# Substitutions in a minibinder against a DUF1801 protein

The target was a DUF1801 domain-containing protein from Microcella daejeonensis.

Target sequence: MSADEVEGFIAGLPAPQRETMAALCAVIRGSDARLTESIAWGAPSFSLDDHLFTTGIDRRSGRVRLVLHSGARSTLAMRGRIDDATGMLEWKSDDRAVLHLADAAGVEAAQPALTALLREWVAAVGKGPAPEAGVEQGGASGDPA

Starting binder: QSIKDIDLLSAEIVEINGVEYVRAKLRHKKTKKIKYVYLPLSKKISRVNVNFGGVKFVAILEYDKDDGMFFIKLRDQ

Backbone model:
Amino acid sequence: MSADEVEGFIAGLPAPQRETMAALCAVIRGSDARLTESIAWGAPSFSLDDHLFTTGIDRRSGRVRLVLHSGARSTLAMRGRIDDATGMLEWKSDDRAVLHLADAAGVEAAQPALTALLREWVAAVGKGPAPEAGVEQGGASGDPA
Amino acid sequence: QSIKDIDLLSAEIVEINGVEYVRAKLRHKKTKKIKYVYLPLSKKISRVNVNFGGVKFVAILEYDKDDGMFFIKLRDQ
Repeated sequence: MSADEVEGFIAGLPAPQRETMAALCAVIRGSDARLTESIAWGAPSFSLDDHLFTTGIDRRSGRVRLVLHSGARSTLAMRGRIDDATGMLEWKSDDRAVLHLADAAGVEAAQPALTALLREWVAAVGKGPAPEAGVEQGGASGDPA
Repeated sequence: QSIKDIDLLSAEIVEINGVEYVRAKLRHKKTKKIKYVYLPLSKKISRVNVNFGGVKFVAILEYDKDDGMFFIKLRDQ
């Protein structure tokens, strides 16, 4: 059902964006079989516990973009924990980064590095906060239930 | 009650009397009720205290004026 919503969204895009978004979603889907997909913030988004990889169309450039994060409730710092194989990340905060993709060929060319980056991101989220020397920190991000 | 009971369904830029906001559409998972929260785009960071379905939290808007992108965070008060 949620995959149907993603497929419907992609089918409604203009041809250049449709091909690019389809290629991007395929790479994300192939990076970790546990990911679930849905429409969030008006575009395809991929989750484990919370959203990790949220796609979109940059309104200024018309380019397909990907936001790497760990959800609206997360406080998990990711900057400095990621060795970005793509070299394309633009960090917006310690817990959120963005990359832009010009077209489907660009997605295909970036695919091995992008896959490695997404897998690294999943792994870093799974580790939770890292304590620093001389500083003790609490457990996982977000409030306990 | 916890912020885990609150879904962020959508967020979009709207203009009201010449002032830009992000309108965040929230849903309480248990009651299915909907609440809209408006966060001004006038600052790099905007905060609004919210009480929704017995859950008290802060909605935080982070806005990057250089690329026009925003992100919503939900935090305990």

All structures and effects on binding were computed, and none was measured experimentally.

## K73A+R75M

In binder strand 6, Lys73 grazed the target's Ala72 and Asp95, while Arg75 hydrogen-bonded to the target backbone from Ala72 to Ser74. Predicted affinity was essentially unchanged, and the starting design was retained. Met75 made no lasting contact, but a new salt bridge from binder Lys29 to target Asp49 may have compensated.

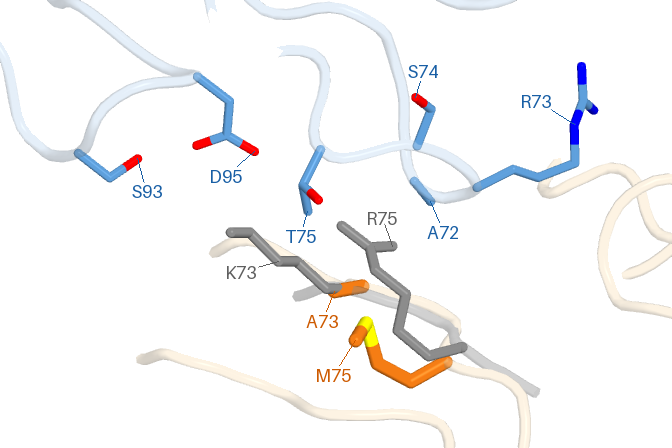
K73A+R75M near target Ala72 to Thr75 and Asp95, with old side chains gray, new ones orange and target residues blue. Dashes in these pictures mark polar contacts in a single prediction; the text counts only contacts that most of the models share.

## M69E+D76E

Binder Met69, also in strand 6, rested against the target's Arg65 and Val98; Asp76 had no steady partner. Predicted affinity increased greatly, and both substitutions were carried forward. Glu69 preserved methionine's packing and added a salt bridge to target Arg96, whereas Glu76 remained unengaged. An acid probably suited this basic patch, although neither substitution was tested alone.

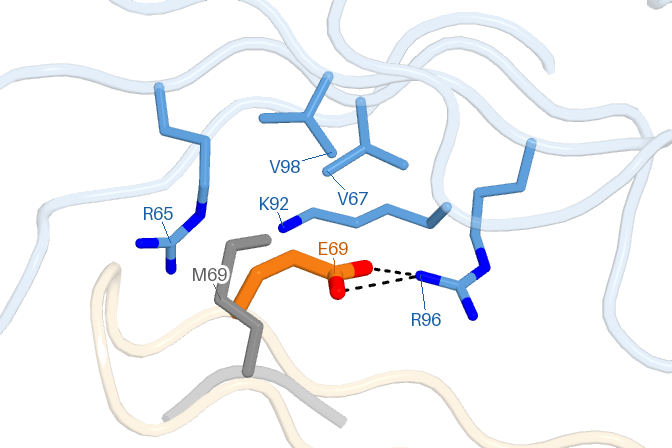
M69E beside target Arg65, Arg96 and Val98.

## K4R+L74I

The binder's loop residue Lys4 brushed target Arg73. Leu74, in strand 6, lay against that arginine and shared a backbone hydrogen bond with target Ala72. The pair was predicted to weaken binding sharply and was dropped. Ile74 preserved these interactions and Arg4 stayed peripheral, but binder Ile3 lost its packing against target Arg73, possibly reflecting a disturbed N-terminal loop.

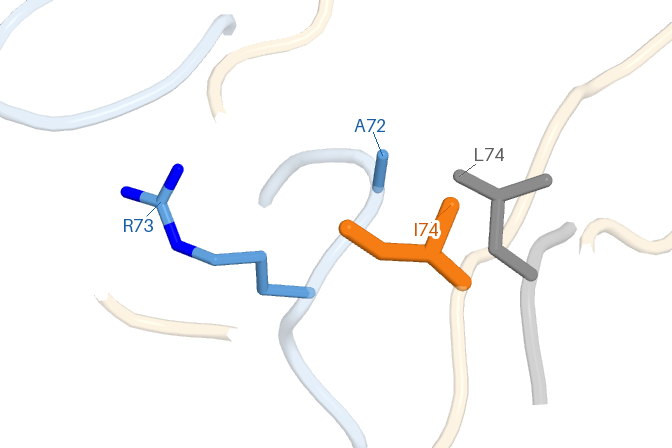
L74I beside target Ala72 and Arg73.

## L9Y+I13V

In binder strand 1, Leu9 lightly touched target Ala40, and Ile13 leaned on target Arg59. Against the best design so far, predicted affinity fell steeply. Val13 still reached the arginine, while Tyr9 only skimmed the target, including Glu5 and Trp41. Binder Leu8 lost contact with target Ala72, suggesting that the strand had shifted.

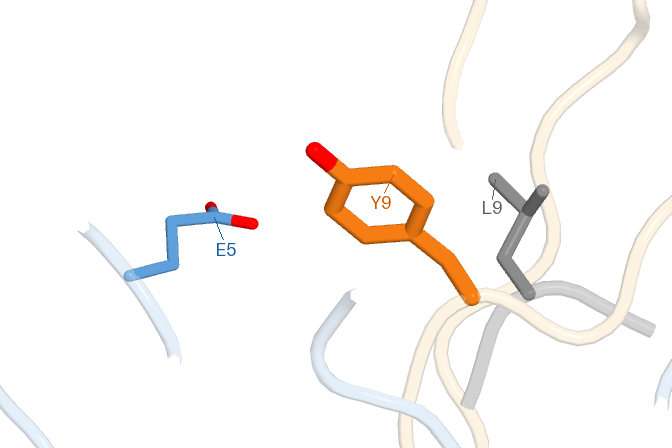
L9Y near target Glu5.

## D64Q+L74F

Binder Asp64, in strand 5, formed a salt bridge with target Lys92, and Leu74 adjoined target Ala72 and Arg73. These substitutions were predicted to destabilize the complex severely. Phe74 kept the backbone hydrogen bond, but neutral Gln64 found no partner, and binder Asp67 also let go of the lysine. Losing both acidic partners of target Lys92 may have been costly.

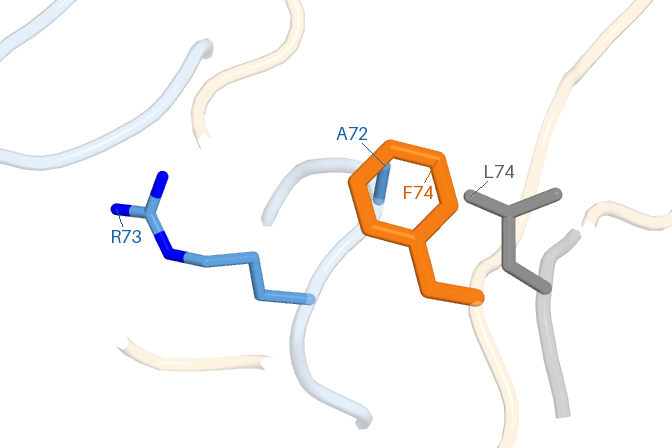
L74F against target Ala72 and Arg73.

## L9S+E20I

Binder Leu9 sat at the edge of target Ala40, while Glu20, in strand 2, paired with target Arg59. A large decrease in predicted affinity followed. Neither replacement made steady contact with the target. The lost salt bridge could have mattered, as could serine's poorer ability to support a strand.

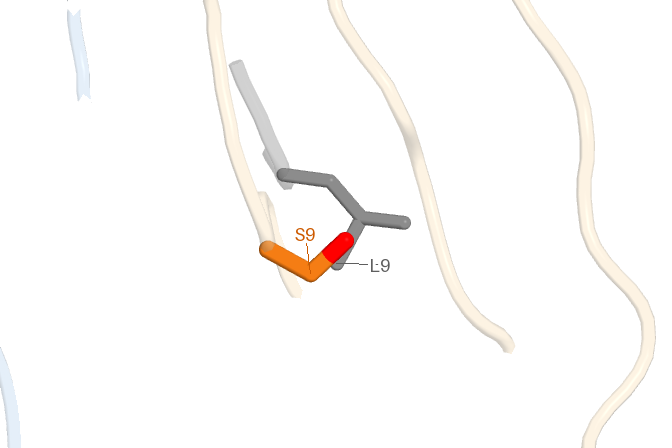
L9S, with no target residue close enough to be drawn.

## A11L+L74I

Binder Ala11, in strand 1, only just reached target Trp41 and Gly42; Leu74 bordered target Ala72 and Arg73. Together the substitutions were predicted to strengthen binding, and this became the best design so far.

Leu11 packed against the tryptophan, and Ile74 maintained leucine's contacts. New backbone hydrogen bonds joined binder Leu8 to target His51 and binder Phe70 to target Trp41, and binder Lys29 paired with target Asp49, although binder Asp64 lost its salt bridge. Since L74I had also appeared in a much weaker prediction, better coverage of the indole ring by Leu11 was the likelier, though unproven, explanation.

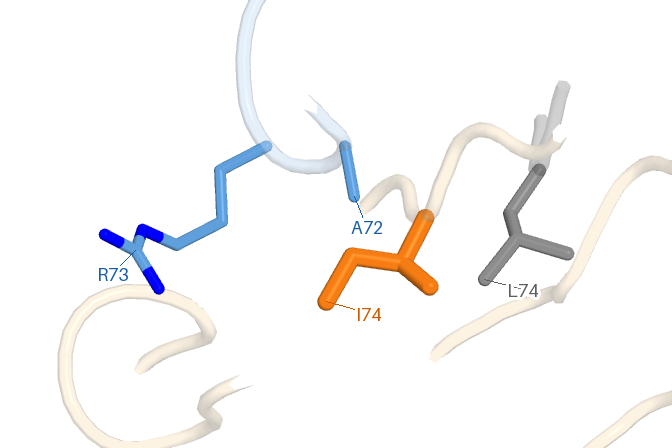
L74I next to target Ala72 and Arg73.

## K29R+K73Q

The binder's loop residue Lys29 paired with target Asp49, close to the like-charged target Arg73. Binder Lys73 now formed a salt bridge with target Asp95 and hydrogen bonds to the backbone of target Gly71 and Ser74. Predicted affinity decreased sharply. Arg29 lost its salt bridge but stayed near the positive charge, and Gln73 made only glancing contacts. Lysine apparently fitted these sites better.

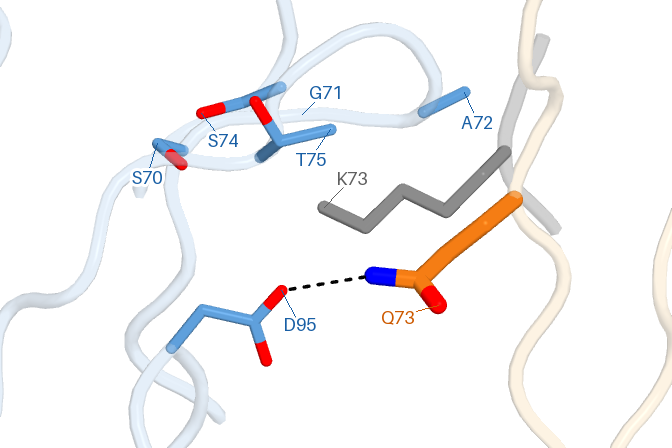
K73Q near target Gly71, Ala72, Ser74 and Asp95.

## D67T+K73R

Asp67, in a binder loop, paired with target Lys92, while binder Lys73 linked target Asp95 with the Gly71 loop. The design was predicted to bind far more weakly. Thr67 contacted target Asp58 and Arg59 instead. The new arginine kept the bridge to Asp95 but traded the backbone hydrogen bonds for one to target Ser93, and approached the positive target Arg96. Charge alone seemed insufficient to reproduce lysine's fit.

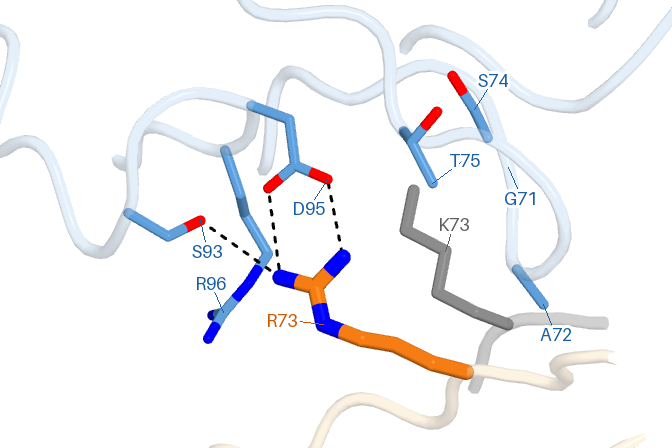
D67T's partner substitution, K73R, among target Ser93, Asp95 and Arg96.

## F71Y+R75W

In binder strand 6, Phe71 nestled against target Trp41, His69 and Arg96, and Arg75 now only grazed target Thr75. The changes were predicted to destabilize the complex substantially. Yet Tyr71 kept its packing and added a hydrogen bond to target His69, while Trp75 settled against the threonine. The contacts did not explain the loss.

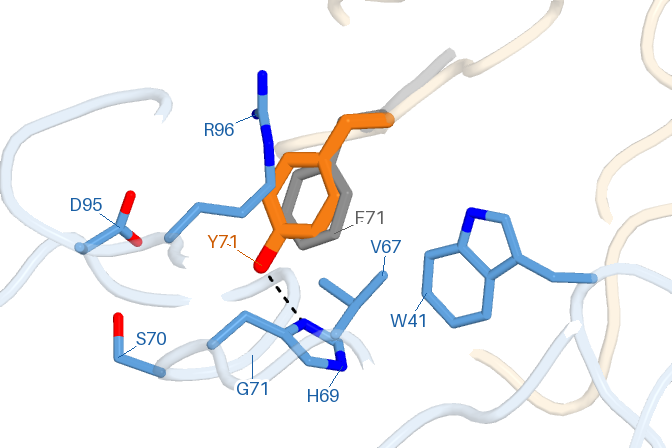
F71Y among target Trp41, His69 and Arg96.

## E62D+K73Y

Binder Glu62, in strand 5, formed a salt bridge with target Arg96, and binder Lys73 with target Asp95. Predicted affinity dropped greatly, and the model could not place the binder reliably. New contacts were therefore unknown, but a shorter acid and an uncharged ring might have disrupted both pairings.

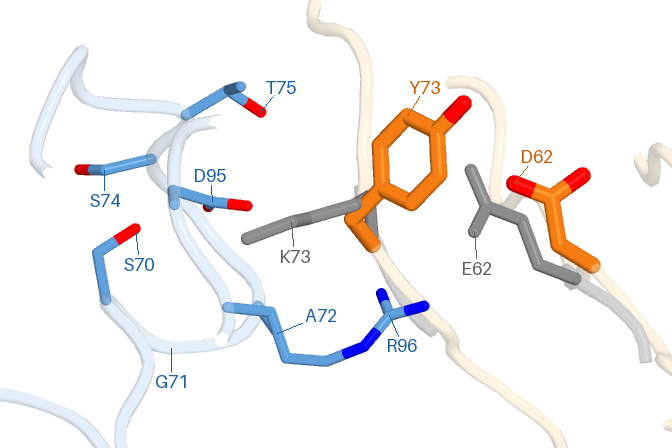
E62D+K73Y laid onto the earlier design's pose, near target Asp95 and Arg96.

## L11I+D67A

Binder Leu11 covered target Trp41, and binder Asp67 paired with target Lys92. This combination was predicted to weaken binding considerably. Ile11 still met the tryptophan and gained a backbone hydrogen bond to target Gly42, but binder Phe70 lost its hydrogen bond to Trp41. Ala67 could form no salt bridge, and although binder Asp64 took over the lysine, that apparently did not offset the losses.

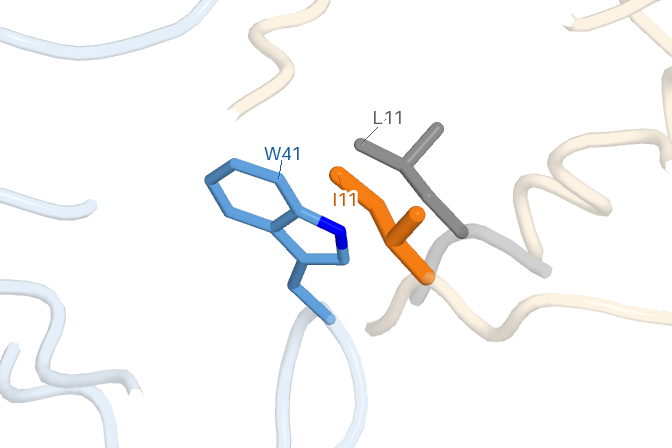
L11I against target Trp41.

## K4E+F70M

Binder Lys4 lay at the fringe of target Arg73, while Phe70, in strand 6, both packed against target Trp41 and shared a backbone hydrogen bond with it. Predicted affinity decreased. Glu4 gained a salt bridge to the arginine but approached the negative target Asp49. Met70 kept only the hydrogen bond, and binder Asp67 released target Lys92. These costs probably outweighed the new pairings.

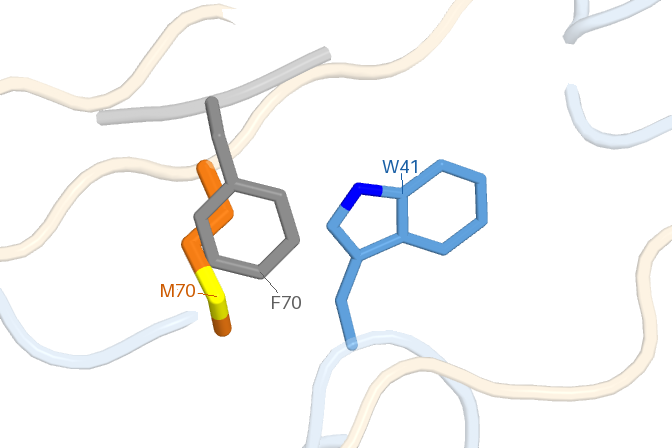
F70M beside target Trp41.

## I13W+K73L

Binder Ile13 now barely reached target Arg59, whereas binder Lys73 engaged target Gly71, Ala72, Ser74 and Asp95. The complex was predicted to be far less stable. Trp13 found no lasting contact, and Leu73 merely brushed the alanine. A hydrocarbon side chain could supply neither lysine's charge nor its hydrogen bonds, a plausible cause of the decline.

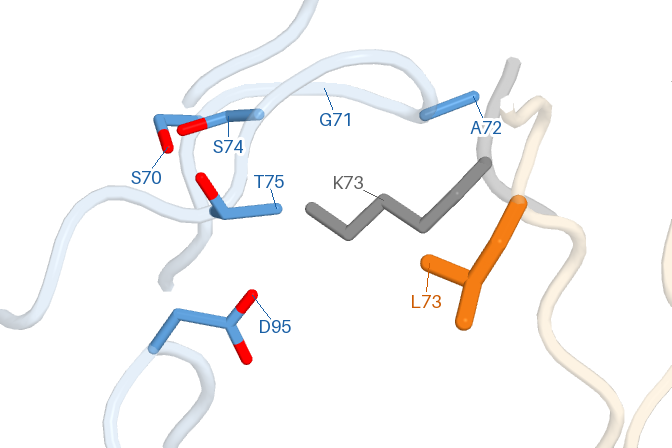
K73L near target Gly71, Ala72, Ser74 and Asp95.

## L9Q+K29L

Binder Leu9 skirted target Ile39, Ala40 and His51, and binder Lys29 paired with target Asp49. Binding was predicted to weaken markedly. Gln9 remained marginal, and Leu29 made no steady contact. Binder Leu8 and Phe70 also lost their backbone hydrogen bonds to the target, suggesting loosening beyond the missing salt bridge.

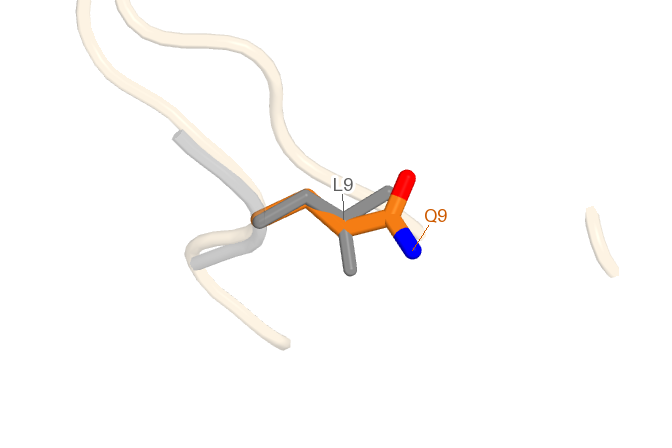
L9Q, with the old binder laid onto the new pose and no target residue close enough to be drawn.

## F70M+I72P

In binder strand 6, Phe70 held target Trp41 through packing and a backbone hydrogen bond, while Ile72 lightly touched target Trp41, Gly71 and Ala72. Predicted affinity fell far below that of the best design so far. Both new residues contacted the tryptophan, but the hydrogen bond disappeared, as did binder Asp67's salt bridge. Proline, which lacks a backbone NH, may have distorted the strand.

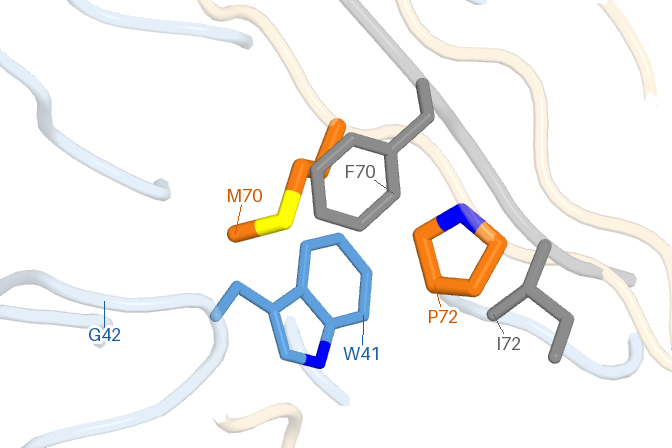
F70M+I72P near target Trp41 and Gly42.

## The resulting design

The best design overall carried A11L+M69E+L74I+D76E. Its interface was modelled with confidence, and its predicted affinity far exceeded that of the starting binder.

Final binder: QSIKDIDLLSLEIVEINGVEYVRAKLRHKKTKKIKYVYLPLSKKISRVNVNFGGVKFVAILEYDKDDGEFFIKIREQ

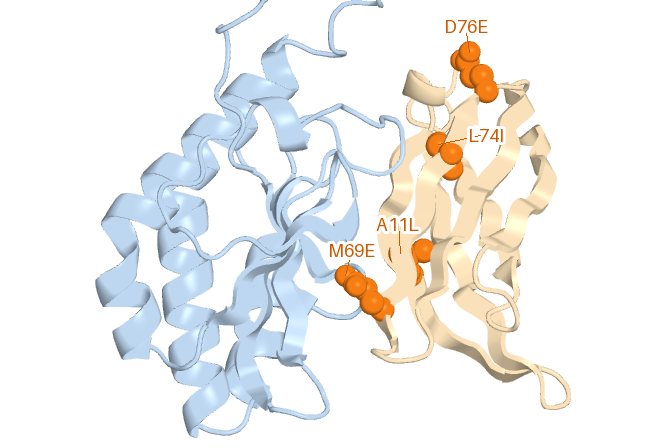
The final complex, with the target pale blue, the binder pale orange and substituted side chains as orange spheres.

## What the predictions favored

The predictions favored hydrophobic side chains around target Trp41, supplied by binder Leu8, Leu11, Phe70 and Phe71. The target loop containing Ala72 and Arg73 was held by packing from binder Ile3 and Ile74, backbone hydrogen bonds from Ile6 and Ile74, and a salt bridge from Asp7.

Around these contacts, complementary charges were preferred: binder Glu62 for target Arg96, binder Asp67 for target Lys92, binder Lys29 for target Asp49 and binder Lys73 for target Asp95. Glutamate at binder position 69 accompanied the largest predicted gain, although its salt bridge was not evident in the final model.

Changes to avoid included replacing these charged residues once their pairings had formed, even with similar side chains, and introducing proline into strand 6. Every design that replaced binder Leu9 or added a large aromatic residue also had much lower predicted affinity. Because substitutions always came in pairs, these preferences remained inferences about the individual positions.